Mutating a nanobody against a phage terminase small subunit

The target is a P27 family phage terminase small subunit from bacteria.

Target sequence: MVKAPQYLRPETRRWWRQVVAEYDLEPHHLRLLTLAAEVWDRYQAARATLDELGLTYEYKGRPHARPEVAIERDSRLAFARLLRELALDVEAPAESRPPMIGGRRER

Starting nanobody, numbered sequentially rather than by an antibody scheme: EVQLVESGGGLVQTGDSLRLSCAASGSLSGVNVMAWFRQAPGKQRELVARVASLGVKKYADFAKVRFTISRDTAKQTVYLQMSSLRPEDTAVYYCAVIDGSTTYWGQGTQVTVSS

Predicted starting complex, target first:
Amino acid sequence: MVKAPQYLRPETRRWWRQVVAEYDLEPHHLRLLTLAAEVWDRYQAARATLDELGLTYEYKGRPHARPEVAIERDSRLAFARLLRELALDVEAPAESRPPMIGGRRER
Amino acid sequence: EVQLVESGGGLVQTGDSLRLSCAASGSLSGVNVMAWFRQAPGKQRELVARVASLGVKKYADFAKVRFTISRDTAKQTVYLQMSSLRPEDTAVYYCAVIDGSTTYWGQGTQVTVSS
Repeated sequence: MVKAPQYLRPETRRWWRQVVAEYDLEPHHLRLLTLAAEVWDRYQAARATLDELGLTYEYKGRPHARPEVAIERDSRLAFARLLRELALDVEAPAESRPPMIGGRRER
Repeated sequence: EVQLVESGGGLVQTGDSLRLSCAASGSLSGVNVMAWFRQAPGKQRELVARVASLGVKKYADFAKVRFTISRDTAKQTVYLQMSSLRPEDTAVYYCAVIDGSTTYWGQGTQVTVSS
């Protein structure tokens, strides 16, 4: 029995476990899935910072992009690519999706 | 345009094994999914199993123990090995290939399992 890495956010660990339960994965697939989960958490962290602080900051009178802009973009694209490579984004006829952004779970 | 040719169906007895094959002609992207679905009379089409280009597999619950999906990338061919067949497995079995946003379907092959 393979356990979800404890350093993942709880919602992401739940998603990781759901994928492992629904799909027949070999060890190298599990490594890719774990990377997707890590990238998802990184994406969420960067997005949260940008939502709070905006896309830019000012230094010496000039606007600069926050580092989180690139992190958000790169993480989002990497996550999408990993899902496609693992065929977790494919639906026919059943739907498989990553955890919802801004999840609607109580508590 | 991708065309799918299924083979291997037929009439068998309860407990028999049967191997379905489906060959895809035409060009597929390097990231695709090959799948088997089935449809029994009066029922909706349902997934049996699917296998991605990287080998990630998914099985319907009824198939997990008795059926095995595999693919041969060089031949663009997907197989379904069915073991311990039961009358409830009687259905038309359809091959499908999902490539990007496009799904290609085969014509179906009949599997009939007698008591």

All structures and outcomes here are computed predictions, not measurements.

After S to E at position 29 and I to F at position 98, how well does the nanobody bind?

Result: Better than before, by prediction, and this variant becomes the reference. In CDR3, I98 touches only target V90, whereas the F98 ring also reaches A92 and P93. In CDR1, E29 gives up serine's faint contact with target R84. Wider nonpolar coverage is a plausible cause, though neither mutation is tested alone.

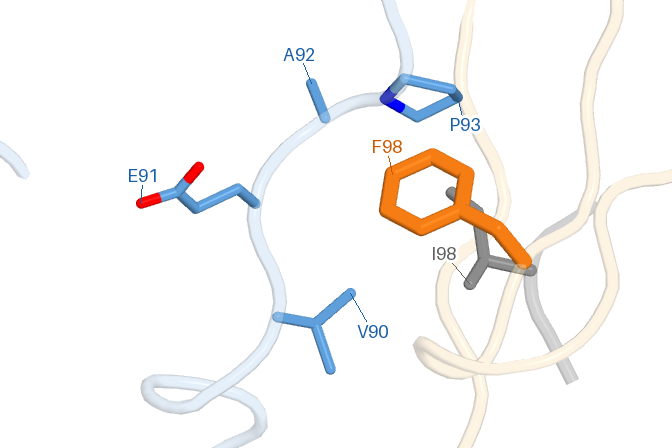
I to F at position 98, with the old side chain gray, the new one orange, and target V90, E91, A92 and P93 blue. Throughout, dashed lines are the polar contacts of just the one model drawn; the text goes by what most predictions agree on, which may be fewer bonds.

Do R to K at position 50 and Y to F at position 59 cost us any binding?

Result: Yes, predicted binding falls sharply. In CDR2, R50 hydrogen-bonds to the backbone of target A87 and V90, while K50 lies against target Y23 instead. F59 loses tyrosine's slight touch on target D24. Lysine keeps the charge but lacks arginine's branched hydrogen-bonding tip, which may be what matters.

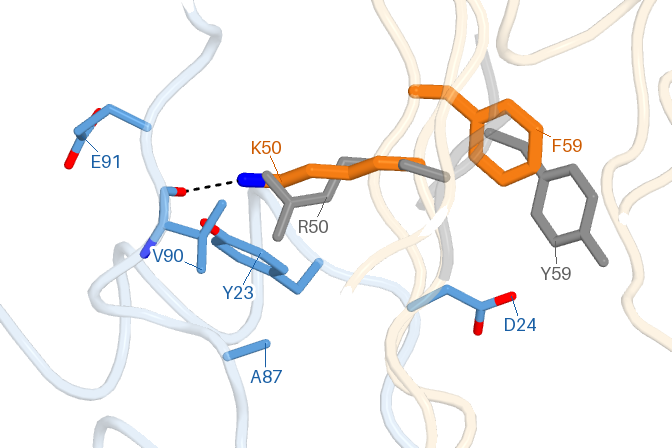
R to K at position 50 and Y to F at position 59, with target Y23, D24, A87 and V90.

Does V to S at position 33 favour binding or disfavour it?

Result: It strongly disfavours predicted binding. V33 in CDR1 only grazes target A87, yet with serine the nanobody shifts. Its V31 leaves target R84 and E85, and its R50 loses the bond to target A87. Valine may support the residues around it.

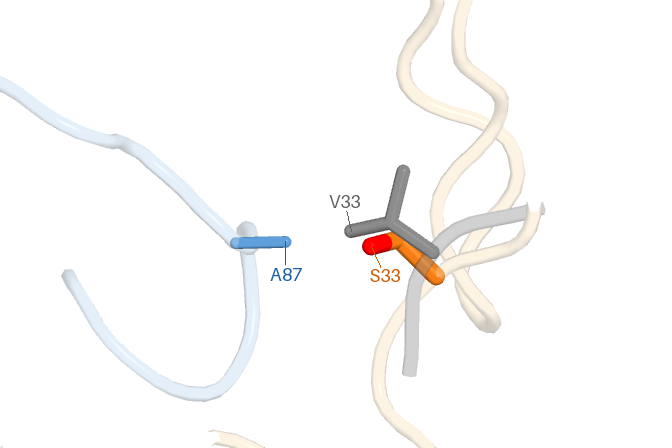
V to S at position 33, with target A87.

How well does the nanobody bind after K to Y at position 57?

Result: Far less well, the prediction says. K57 in CDR2 makes a backbone-to-backbone hydrogen bond with target D24. Tyrosine could in principle keep that bond, but the variant cannot be placed reliably, so contacts offer no explanation.

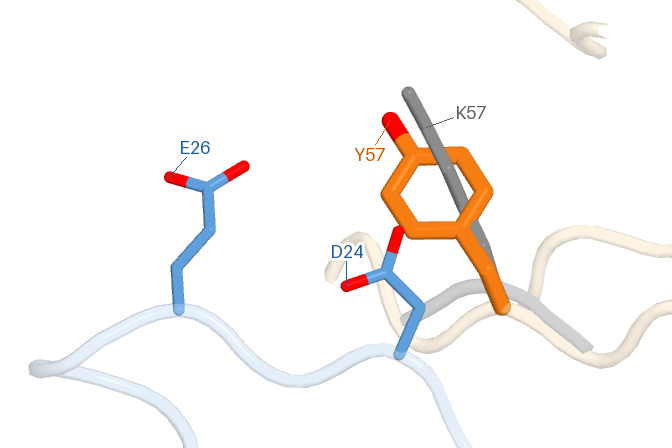
K to Y at position 57, with target D24 and E26.

Is there a cost to N to G at position 32 together with F to K at position 98?

Result: Yes, much predicted binding is lost. Position 32 has no stable target contact either way. Charged K98 abandons the nonpolar target patch of V90, A92 and P93, the nanobody moves, and its V31 and D99 let go of target R84. Losing the ring is a likely cause, although glycine could also loosen CDR1.

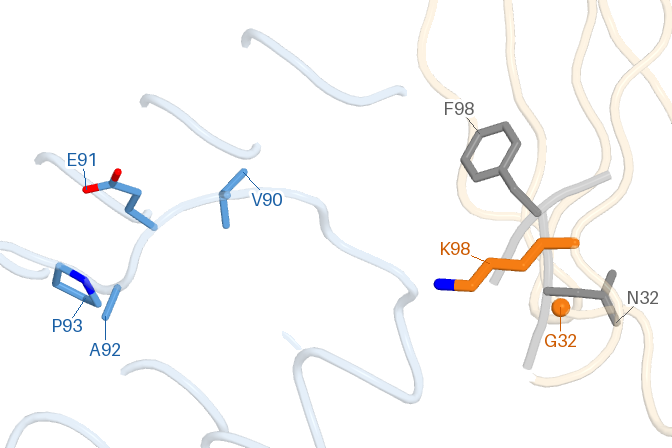
N to G at position 32 and F to K at position 98, with target V90, A92 and P93.

Do K to I at position 58 and G to L at position 100 help binding or hinder it?

Result: They are predicted to hinder it greatly. In the reference, K58 rests against target E22 and Y23 and forms a salt bridge with E22, while G100 brushes target V90. Isoleucine cannot make that bridge, but the variant has no dependable modelled position, and either mutation could be responsible.

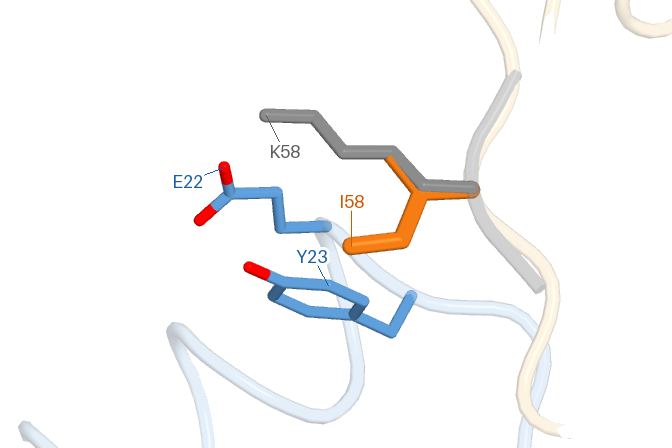
K to I at position 58, with target E22 and Y23.

After L to R at position 54 and G to L at position 55, how does binding fare?

Result: It is expected to be far weaker. The backbone of L54 hydrogen-bonds to target H29, which G55 lightly touches. The variant's placement is uncertain, so crowding of this part of CDR2 by larger side chains is only a possibility.

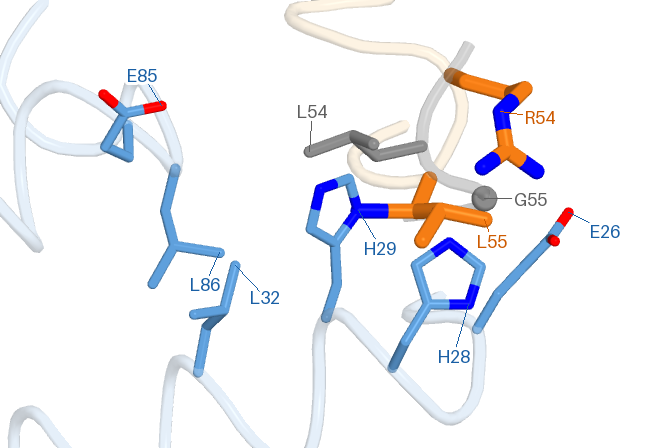
L to R at position 54 and G to L at position 55, with target H29, L32, E85 and L86.

Does G to D at position 100 cost us anything?

Result: No, predicted binding holds about level, and the reference keeps glycine. Where G100 skims target V90, D100 forms a salt bridge with target R84. The backbone bond from binder D99 to that arginine disappears, perhaps cancelling the gain. Binder Y104 also picks up a contact with target R104.

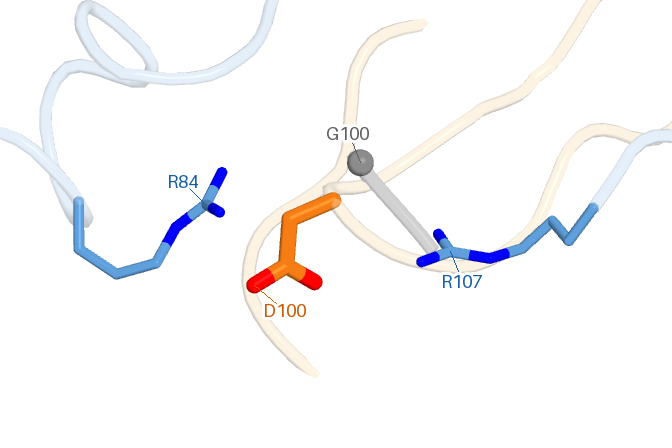
G to D at position 100, with target R84 and R107.

Do V to I at position 31 and F to L at position 98 favour binding or disfavour it?

Result: They disfavour it in the prediction. I31 retains target R84 and E85 but not A87, and L98 holds none of the ring's contacts. Binder K58 also loses target E22, and binder D99 its bond to target R84. Being hydrophobic may not be enough at position 98.

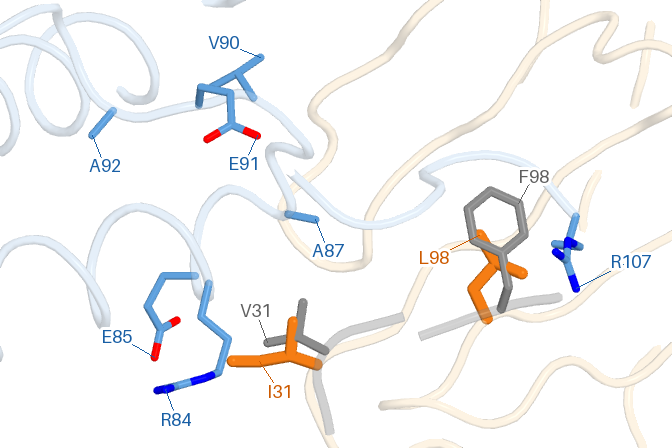
V to I at position 31 and F to L at position 98, with target R84, E85, A87, V90 and A92.

After S to R at position 101, how well does the nanobody bind?

Result: Less well than before, as modelled. Neither residue at this CDR3 position makes lasting contact with the target. The nanobody sits differently, but the contacts do not show why.

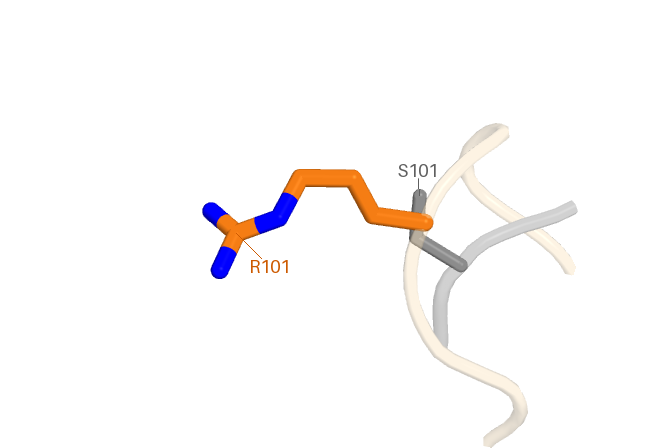
S to R at position 101, with no target residue near enough to draw.

Does L to W at position 54 cost any binding?

Result: Yes, the predicted loss is large. L54 bonds through its backbone to target H29, and with tryptophan no trustworthy arrangement emerges. The site may have little room for a side chain larger than leucine.

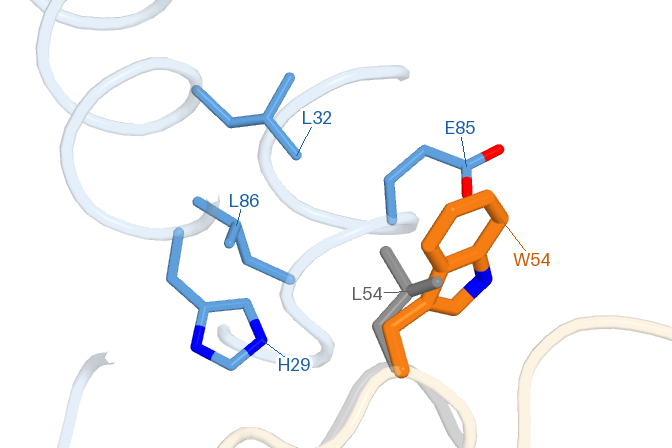
L to W at position 54, with target H29, L32, E85 and L86.

Does G to S at position 100 work for binding or against it?

Result: Neither, it seems from the prediction, and the reference stands. S100 adds only a glancing touch on target R84 to glycine's on V90, while binder D99 loses its backbone bond to R84.

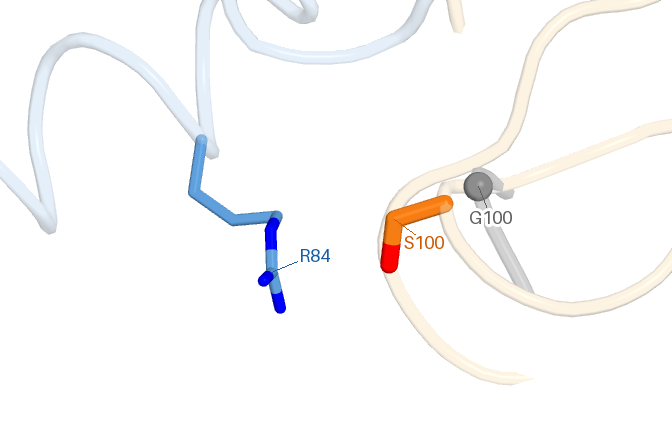
G to S at position 100, with target R84.

With L to Y at position 54 and K to R at position 57, how well does the nanobody bind?

Result: Predicted binding is weaker. Both positions keep their backbone bonds. Y54 adds packing and a hydrogen bond with target E85, and R57 adds packing on target D24 and a salt bridge with E26. These extra contacts leave the decline unexplained.

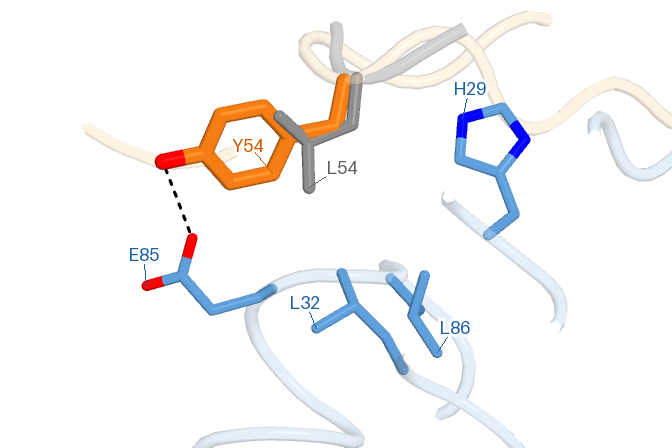
L to Y at position 54, with target H29, L32, E85 and L86.

Does G to A at position 55 carry a cost?

Result: Yes, computed binding drops steeply. Both residues only brush target H29, so contacts give no reason. This CDR2 position may need a backbone shape that glycine adopts more easily than other residues.

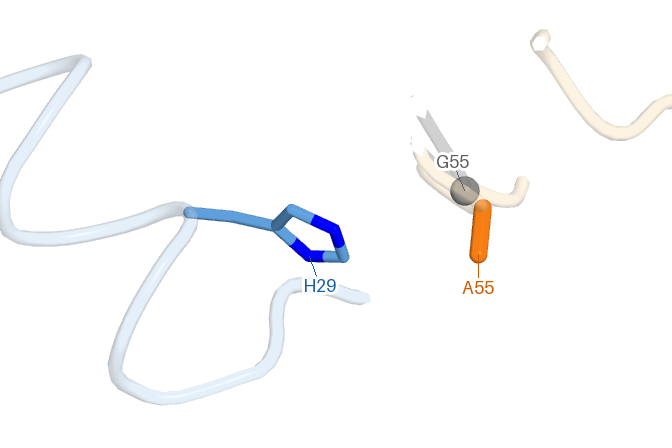
G to A at position 55, with target H29.

Do V to Q at position 31 and K to V at position 57 favour binding or disfavour it?

Result: They disfavour modelled binding. Q31 loses target A87 but still lies against R84 and E85, gaining hydrogen bonds to both. V57 preserves the backbone bond with target D24. Burying a polar glutamine or removing the lysine might outweigh the new bonds, but the contacts do not settle it.

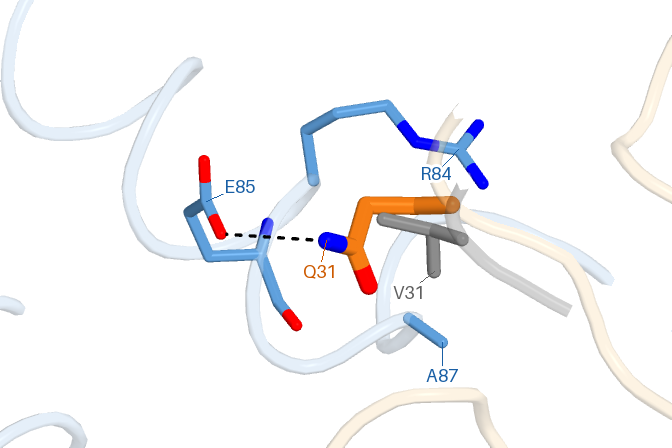
V to Q at position 31, with target R84, E85 and A87.

After G to P at position 100, how well does the nanobody bind?

Result: It is predicted to bind better, and this variant becomes the reference. Glycine hardly reaches target V90, whereas proline packs against both V90 and R84. A backbone bond to target R84 now comes from binder V31 instead of D99. The proline ring may both fill space and stiffen CDR3.

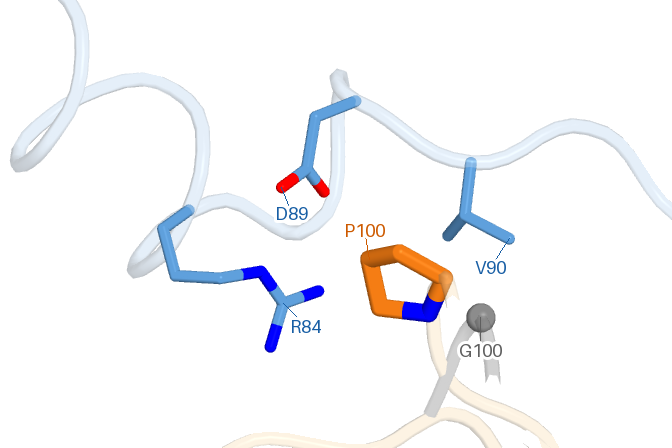
G to P at position 100, with target R84, D89 and V90.

Do R to V at position 50 and P to Q at position 100 cost us anything?

Result: Yes, a great deal of predicted binding. V50 just reaches target A92 and cannot replace arginine's bonds to the backbone of A87 and V90. Q100 trades proline's packing for a hydrogen bond to target R84 and contact with D89, and binder T103 leaves target P93. Both mutations may contribute.

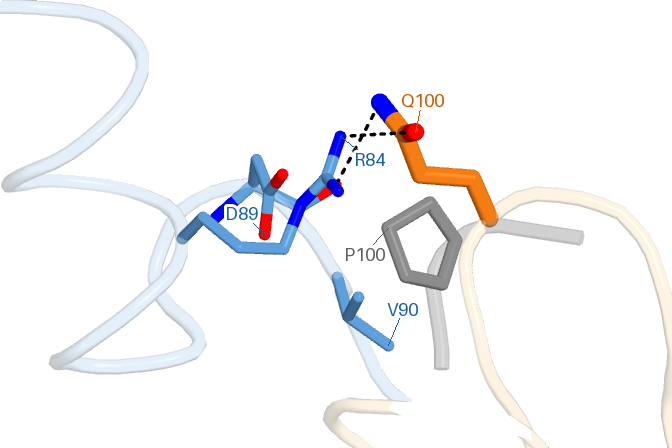
P to Q at position 100, with target R84, D89 and V90.

Do V to W at position 31 and K to H at position 58 help binding or hinder it?

Result: They severely hinder predicted binding. W31 bonds to the backbone of target R84 and reaches A87 and V90, but leaves E85. Binder P100 loses its packing on target R84 and V90, possibly displaced by tryptophan. H58 has a hydrogen bond to target E22 in place of the salt bridge, which may also cost something.

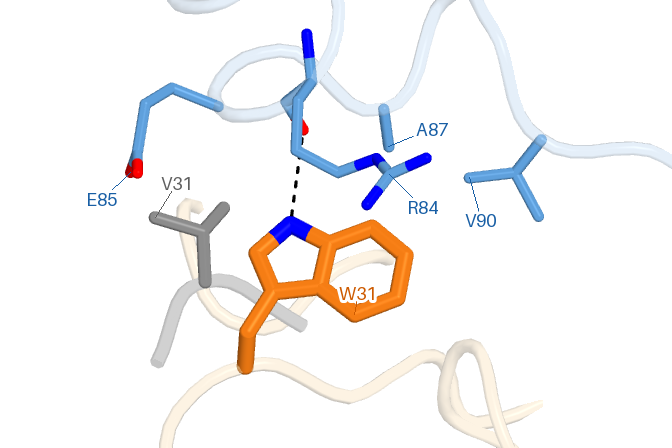
V to W at position 31, with target R84, E85, A87 and V90.

The best design carries S to E at position 29, I to F at position 98 and G to P at position 100. Its interface is modelled with confidence, and it is predicted to bind far better than the starting nanobody.

Final sequence: EVQLVESGGGLVQTGDSLRLSCAASGSLEGVNVMAWFRQAPGKQRELVARVASLGVKKYADFAKVRFTISRDTAKQTVYLQMSSLRPEDTAVYYCAVFDPSTTYWGQGTQVTVSS

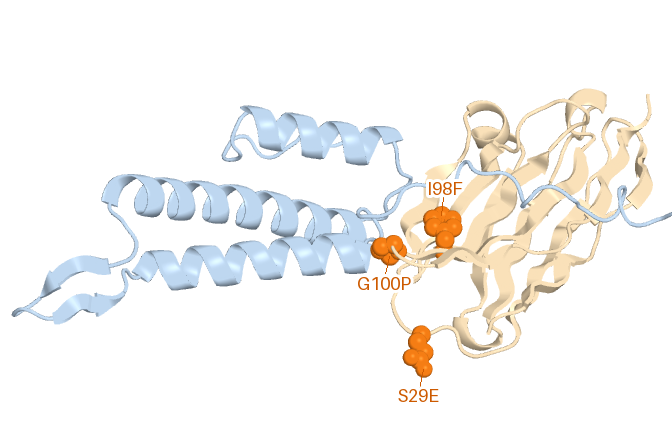
The final complex, with the target pale blue, the binder pale orange and side chains that differ from the start as orange spheres.

What does this target want from a binder? In CDR3, the predictions favour an aromatic ring at position 98 over target V90, A92 and P93, and proline at 100 against target R84 and V90. Binder F37, T103 and W105 also gather around target P93. In CDR1, they favour compact valines at 31, beside target R84 and E85, and at 33.

In CDR2, they favour arginine at 50 for bonds to the target backbone, leucine at 54, glycine at 55, and lysines at 57 and 58, which meet target D24 by a backbone bond and E22 by a salt bridge, respectively. Binder V56, never varied, packs against target Y23, L25, H29 and L86.

The preferences at 31, 50, 58 and 98 rest on paired mutations and are less certain. The predictions argue most directly against serine at 33, tryptophan at 54, even alanine at 55, tyrosine at 57 and arginine at 101. They also caution against assuming that an added hydrogen bond or salt bridge improves a design.